Client: How does this nanobody sit on its target, the Flavobacteriaceae 2-dehydro-3-deoxyphosphogluconate aldolase / (4S)-4-hydroxy-2-oxoglutarate aldolase?

Target: MDKHTAVALLKKHPLVPLFYNDDRECCKLWIKSCYDGGVRVVEFTNRGEDALDIFAELHQWSRETCPGLVLGIGTVKDLDTAAAFKAAGAGFIVAPVLDIEVGVYCNAENLLWIPGCATLTEMYHGYRHGAGVVKAFPVHTLGGPDFIKSVLAPCPELRIMVSGGVEATRESYDDYIKAGAFCVGTGSSLFSVTGNKSASPEQIRKRCETILSDIS

Starting design: QWQLVESGGGLVQAGGSLRLSCTASGRTFIILLFGWYRQTAGNEREWVAYISYSLKTAYADSVKGRFTISRDNAKNTVYLQMNSLKPEDTAVYYCAAWMLDEDGDDYGVVDESWGQGTPVTVSS

The predicted pose of the binder on its target:
Amino acid sequence: MDKHTAVALLKKHPLVPLFYNDDRECCKLWIKSCYDGGVRVVEFTNRGEDALDIFAELHQWSRETCPGLVLGIGTVKDLDTAAAFKAAGAGFIVAPVLDIEVGVYCNAENLLWIPGCATLTEMYHGYRHGAGVVKAFPVHTLGGPDFIKSVLAPCPELRIMVSGGVEATRESYDDYIKAGAFCVGTGSSLFSVTGNKSASPEQIRKRCETILSDIS
Amino acid sequence: QWQLVESGGGLVQAGGSLRLSCTASGRTFIILLFGWYRQTAGNEREWVAYISYSLKTAYADSVKGRFTISRDNAKNTVYLQMNSLKPEDTAVYYCAAWMLDEDGDDYGVVDESWGQGTPVTVSS
């Protein structure tokens, strides 16, 4: 998927669930539940030794089961990893850090690169090196929506994905969107219930539907 | 201006080896990424390998273990060592570079440049 198309999809579908799970069937249930709830962009993450093999399977599966869904990859830290996941069908690359060499690879492949940034200087540096979207991470500890408002005041050209400690509620989503976030990444808050238990498919679908509701 | 000049192509028998080189000539730039691509008649260009300024590498699956990319940053030169060559490696090989413009501190502008290509023929 080219960079321009990926940016347009994020604008249209600004809720981006993110997760890692080593259980392939659980991954499929989670993606399908998000998809049934209106999600069209999902970030899998490179957080386990099987992540690449799982990603490749999820990509092939999602093309048939979730038409129009874009699966990207997060926690990408180096060139070789970016190349491996691109070959496995990644629609975009999300990094936890700003590594210009990863960015230049993504630009060479016309692939959306979303570097992790904690300061305006990092965000602007990523933007100037061709990041179509920059990630404010971990946004909760950076000041949440107020941080987003503050960095956009001098640099309104930035497209910011928020991630890290973002609650999967309509209120939290709206607060970030109103602050100017381009899209909203949410992880464990979407897929968990109290304690150590996973949310059911129906709970996940309903959470996504509630967040994406057009009810004014 | 600057240009990329490839060399080292030619005819080789299957199982043989060949070493391609590519030098950026003209103005001095920081080359963030070198790449090798190849193209057969009637097909799209196929990526072969990348090497970054910090010497990190990536390879296409079809060449892993047989091809080695390396670079000399002082000479702005990239190499592709091609071992255990097969007839399906027959193609025109292109080098590419992505570089910072030395005259600008504007890191948002990364120039892309391509060589003219060097033909490689692997006979059976």

Consultant: All structures and binding outcomes here are computed predictions, not measurements. Numbering runs sequentially along each chain, without an antibody scheme.

The binder lies mainly against helices. Its CDR1 residues L32 and L33 cover target V104, while L33 and CDR2's A58 meet target L79. Binder S52 and S54 hydrogen-bond to target E101, and binder Y37 and Y50 to target E109. CDR3 adds packing and a salt bridge from its D106 to target R128.

Client: What does L32I+Y107F do in the first trial?

Consultant: Binder L32 starts on target V104, and CDR3's Y107 on target H125. The pair is expected to enhance affinity and becomes the parent sequence. I32 meets target E101 and V104, F107 only grazes target Y127, and binder L33 and L100 gain packing. A closer fit may explain it, but neither substitution can be credited alone.

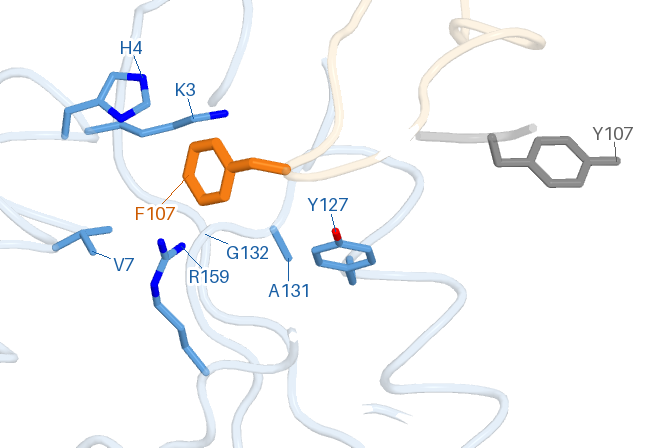
Y107F near target K3, H4 and Y127, with the old binder overlaid on the new pose, the old side chain gray, the new orange and target residues blue. Dashes in these pictures mark polar contacts in a single prediction; a bond that most other predictions lack is treated as absent in the text.

Client: And Y53R+G108L?

Consultant: CDR2's Y53 brushes target E101, and CDR3's G108 lightly touches target K3, Y127, R128 and G130. Predicted affinity is about unchanged, so the parent sequence stays. L108 rests on target R128, and R53 makes a backbone hydrogen bond to target E101, which probably needs no arginine.

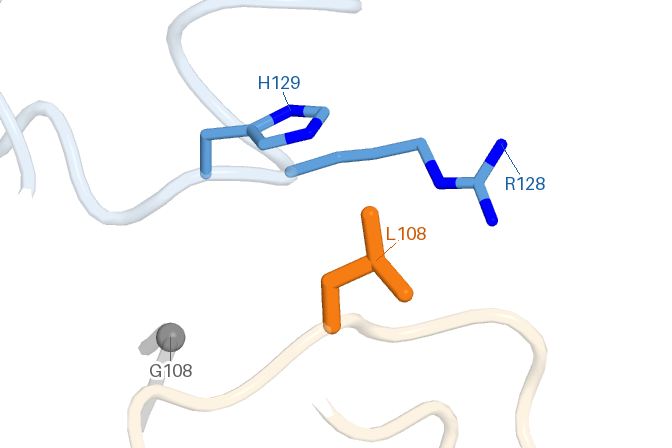
G108L beside target R128 and H129, with the old binder overlaid on the new pose.

Client: What about S52H?

Consultant: In CDR2, S52 sits against target E101 and hydrogen-bonds to it. Histidine is expected to reduce affinity greatly. No reliable pose emerges, but the ring may be too large where a small hydroxyl reaches the carboxylate.

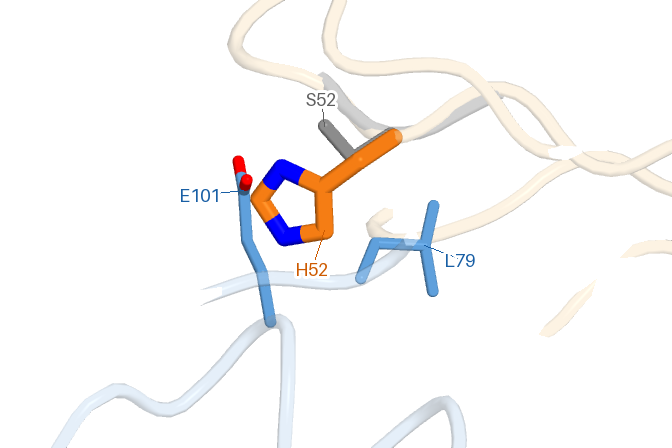
S52H overlaid on the earlier pose, near target L79 and E101.

Client: How does Y50R fare?

Consultant: CDR2's Y50 lies against target Y105 and E109, hydrogen-bonding to the latter. This substitution is expected to reduce affinity sharply, and the pose becomes uncertain. Arginine could pair with glutamate, but presumably cannot replace the ring's fit.

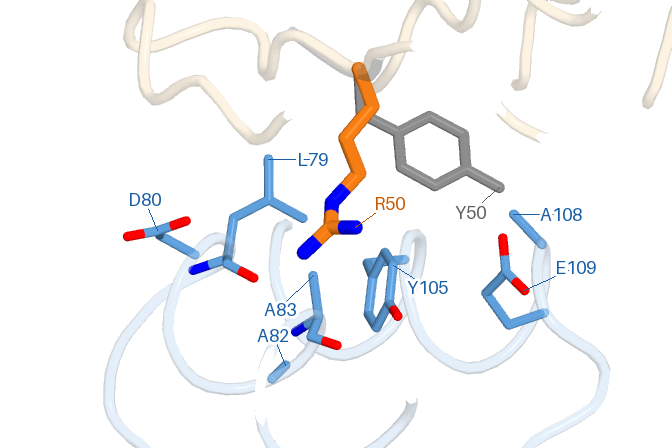
Y50R overlaid on the earlier pose, near target L79, Y105 and E109.

Client: And Y50V+V110Q?

Consultant: Alongside that tyrosine, this changes CDR3's V110, which touches target N107. Together they are expected to reduce affinity greatly, with no dependable pose. Losing the ring and hydroxyl is a plausible cause, though the glutamine may contribute.

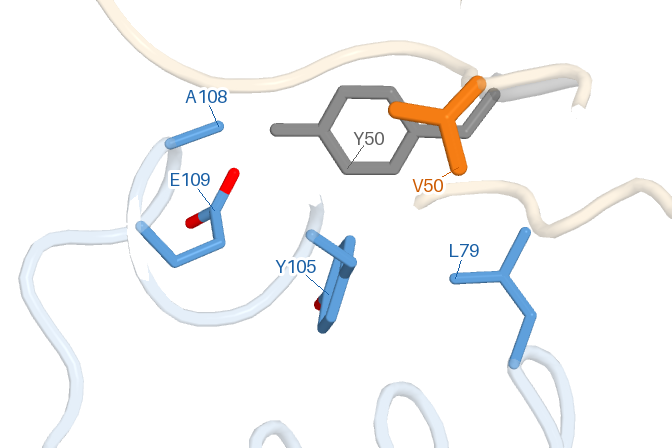
Y50V near target L79, Y105, A108 and E109.

Client: What happens with W98F?

Consultant: CDR3's W98 covers target V104 and A108. Phenylalanine is expected to enhance affinity and is carried forward. It retains only the contact with target A108. The smaller ring may fit more easily, but the contacts don't explain the gain.

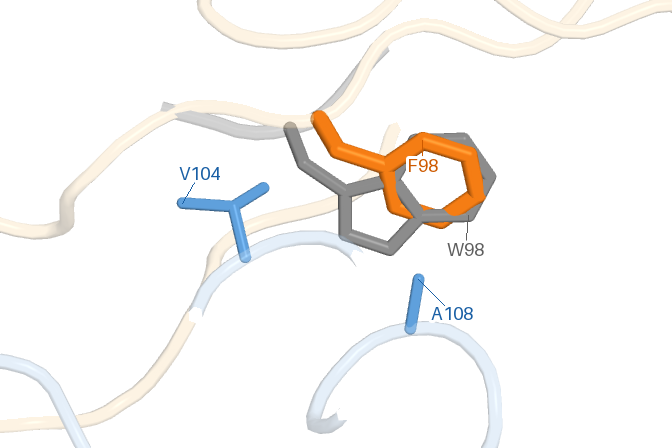
W98F beside target V104 and A108.

Client: What about S52N+S54N?

Consultant: Both CDR2 serines hydrogen-bond to target E101. Replacing them is expected to reduce affinity severely, and the binder cannot be placed reliably. Asparagine also donates hydrogen bonds, so length or geometry may be the problem, at either position or both.

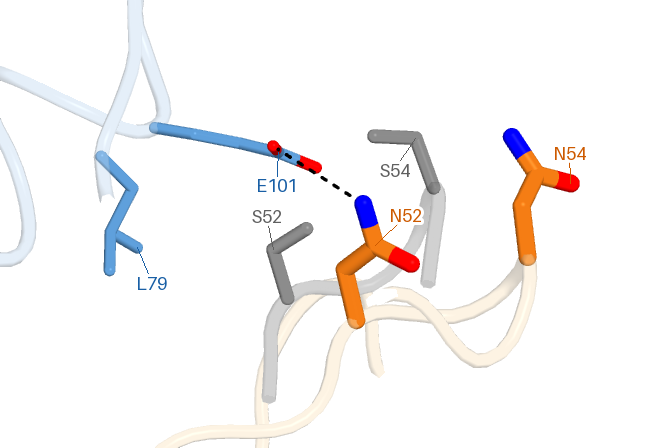
S52N+S54N near target L79 and E101.

Client: And F107W?

Consultant: Binder F107 has no consistent target contact in the parent sequence. Tryptophan is expected to enhance affinity, and it is kept. It reaches K3, H4 and V7 on the target's N-terminal helix, plus target Y127, A131 and G132. The broad indole probably spans a gap that phenylalanine cannot.

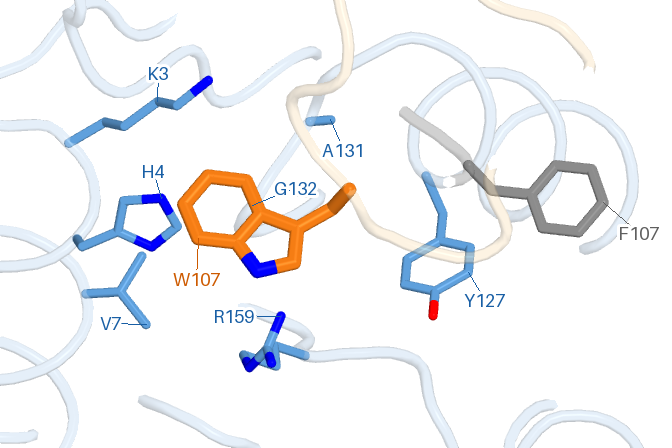
F107W among target K3, H4, V7 and G132, with the old binder overlaid on the new pose.

Client: What does V109P do?

Consultant: CDR3's V109 makes no lasting contact with the target. Proline there is expected to reduce affinity. It just brushes target K3, and may restrict the loop's backbone unfavorably.

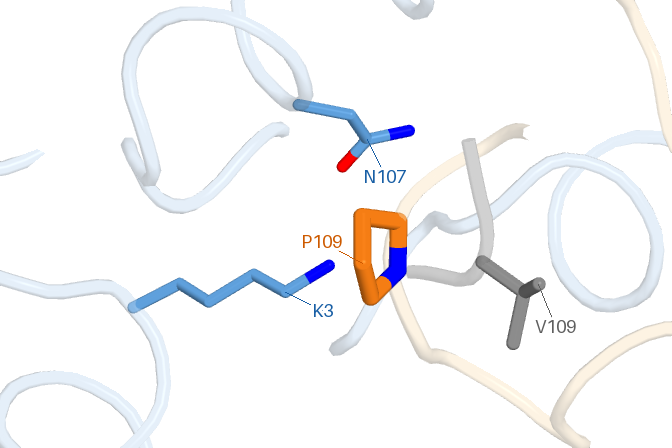
V109P near target K3 and N107.

Client: How about Y50D+F98W?

Consultant: Binder Y50 engages target Y105 and E109, and binder F98 touches target A108. The combination is expected to reduce affinity greatly, leaving no credible pose. It undoes a favorable substitution, and aspartate may be repelled by target E109, but their shares are unknown.

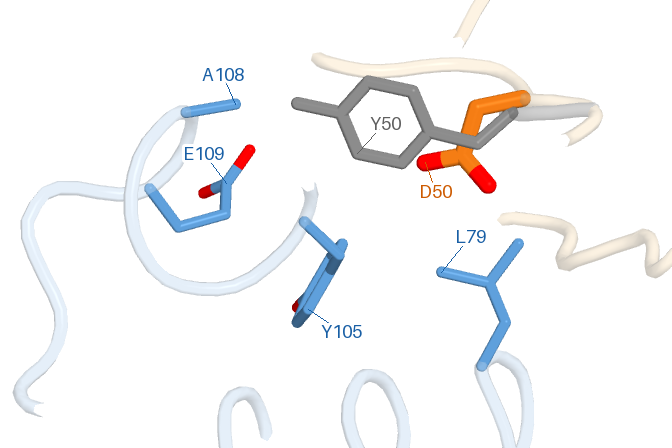
Y50D overlaid on the earlier pose, near target Y105, A108 and E109.

Client: And Y50N alone?

Consultant: This replaces the same tyrosine against target Y105 and E109. It is expected to reduce affinity steeply, again without a reliable pose. A neutral hydrogen-bonding group seems insufficient without tyrosine's reach and aromatic surface.

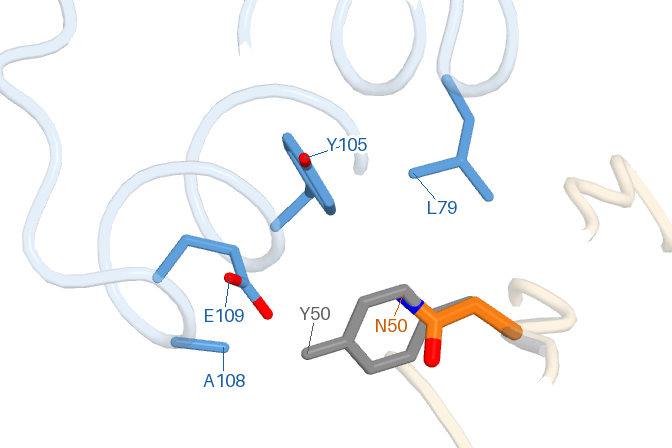
Y50N overlaid on the earlier pose, near target Y105, A108 and E109.

Client: What comes of V110I?

Consultant: Binder V110 now rests on target V104 and N107. Isoleucine is expected to enhance affinity and joins the parent sequence. Its partners are the same, so the extra carbon probably fills the space more snugly.

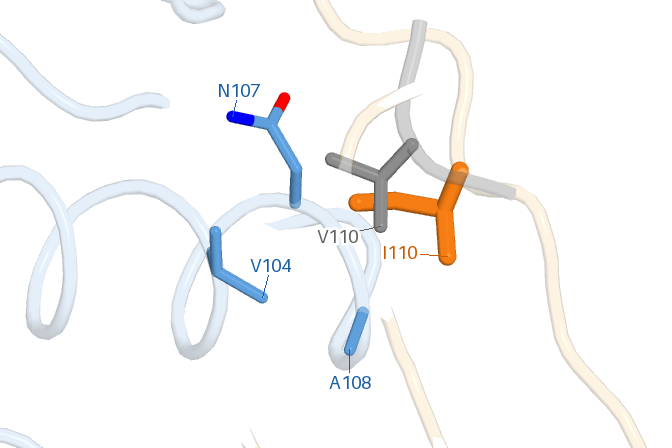
V110I beside target V104, N107 and A108.

Client: And A58N?

Consultant: CDR2's A58 sits against target L79. This change is expected to reduce affinity greatly. N58 still touches that leucine, but binder L33 loses it, and framework Y37 loses its hydrogen bond to target E109. Binder D105 gains a backbone hydrogen bond to target Y127. The larger, polar side chain may nudge the binder out of position.

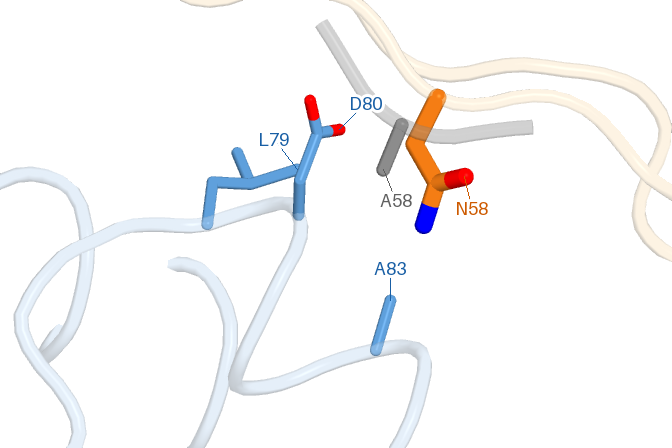
A58N near target L79, D80 and A83.

Client: What about E102L?

Consultant: CDR3's E102 hydrogen-bonds to target H129. Leucine is expected to leave affinity much the same and is not adopted. It lies against target H129 and makes a backbone hydrogen bond to target R128, while binder L100 and W107 add packing. These gains may simply offset the lost bond.

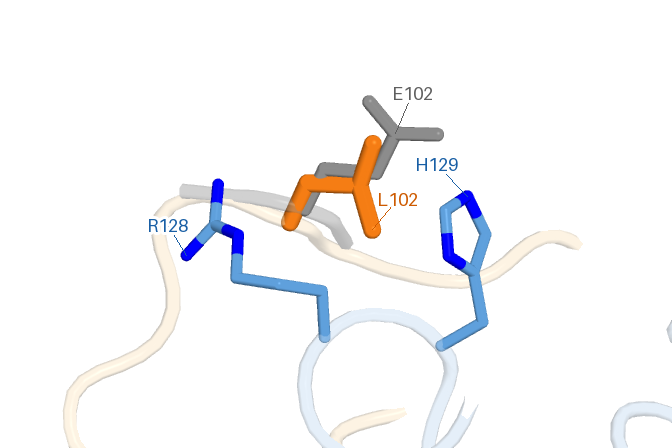
E102L beside target R128 and H129.

Client: How does W107R fare?

Consultant: Binder W107 currently nestles among target K3, H4, V7, L112 and G132. Arginine is expected to reduce affinity. It contacts target Y127 instead, perhaps because a positive charge suits the partly hydrophobic patch beside target K3 poorly.

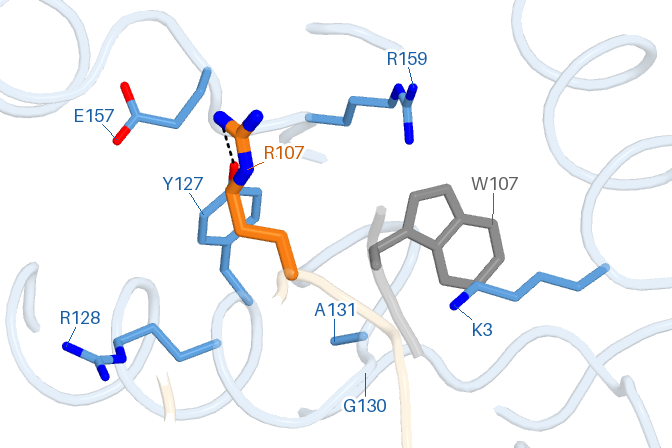
W107R near target K3, Y127 and R128.

Client: And G108L by itself?

Consultant: Binder G108 now makes a backbone hydrogen bond to target K3. Here leucine is expected to reduce affinity greatly. It lies on target R128 and H129, while binder W107 loses target K3, H4 and V7. The earlier neutral trial included Y53R and had no tryptophan at 107 to displace, which may explain the difference.

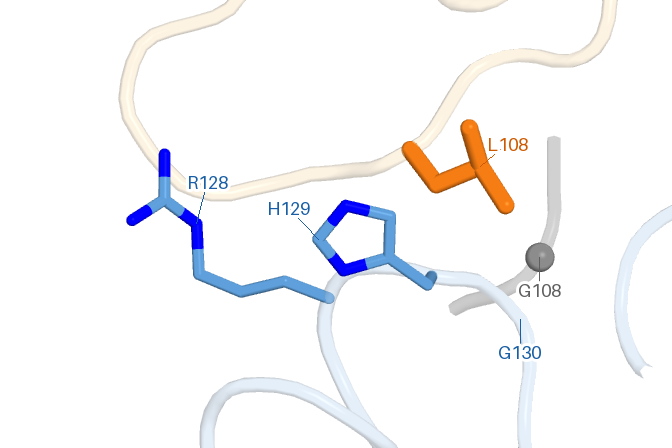
G108L near target R128, H129 and G130, with the old binder overlaid on the new pose.

Client: What does W107Y do?

Consultant: It replaces the indole lying against the target's N-terminal helix, L112 and G132. Tyrosine is expected to reduce affinity. It settles on target Y127 and R128, suggesting that a single ring cannot hold the same site.

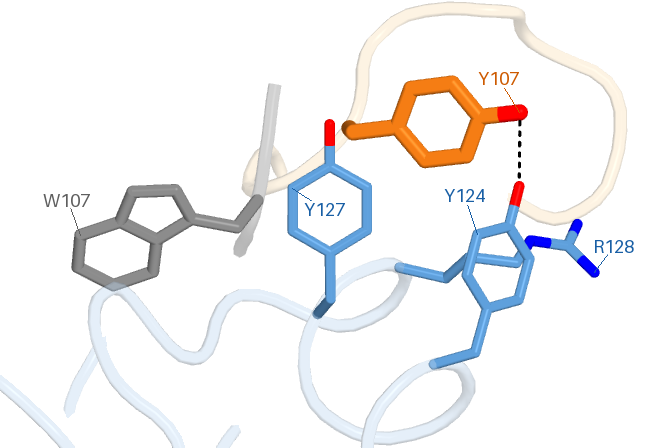
W107Y near target Y124, Y127 and R128, with the old binder overlaid on the new pose.

Client: Which design is best overall?

Consultant: The one carrying L32I+W98F+Y107W+V110I. Its modeled interface is confident, and together these substitutions are expected to enhance affinity greatly over the start.

Final design: QWQLVESGGGLVQAGGSLRLSCTASGRTFIIILFGWYRQTAGNEREWVAYISYSLKTAYADSVKGRFTISRDNAKNTVYLQMNSLKPEDTAVYYCAAFMLDEDGDDWGVIDESWGQGTPVTVSS

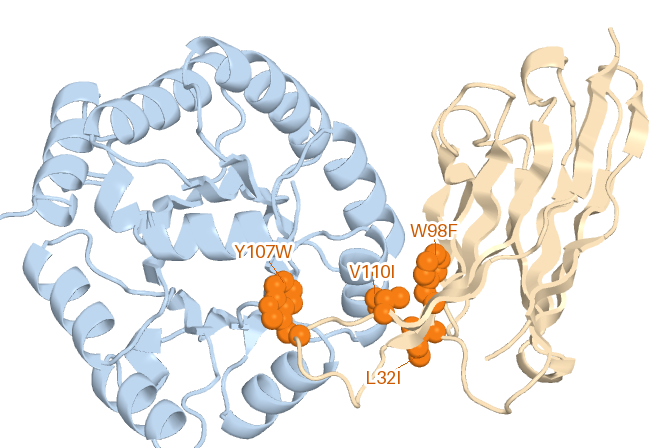
The final complex, with the target pale blue, the binder pale orange and side chains that differ from the start as orange spheres.

Client: So what does this target want from a binder?

Consultant: The predictions favor hydroxyls facing its glutamates: small serines at binder 52 and 54 for target E101, and tyrosine at 50, alongside binder Y37, for target E109. Over target L79, V104 and A108, they favor closely fitted hydrophobic side chains, as in binder L33, A58, F98 and I110, with I32 supported only as part of a pair. They also favor tryptophan at binder 107 against the target's N-terminal helix, with glycine beside it at 108.

They disfavor replacing binder Y50, enlarging the serine pair, or introducing asparagine at 58, proline at 109 or leucine at 108 beside the tryptophan. New contacts appear to help only when these anchors stay in place.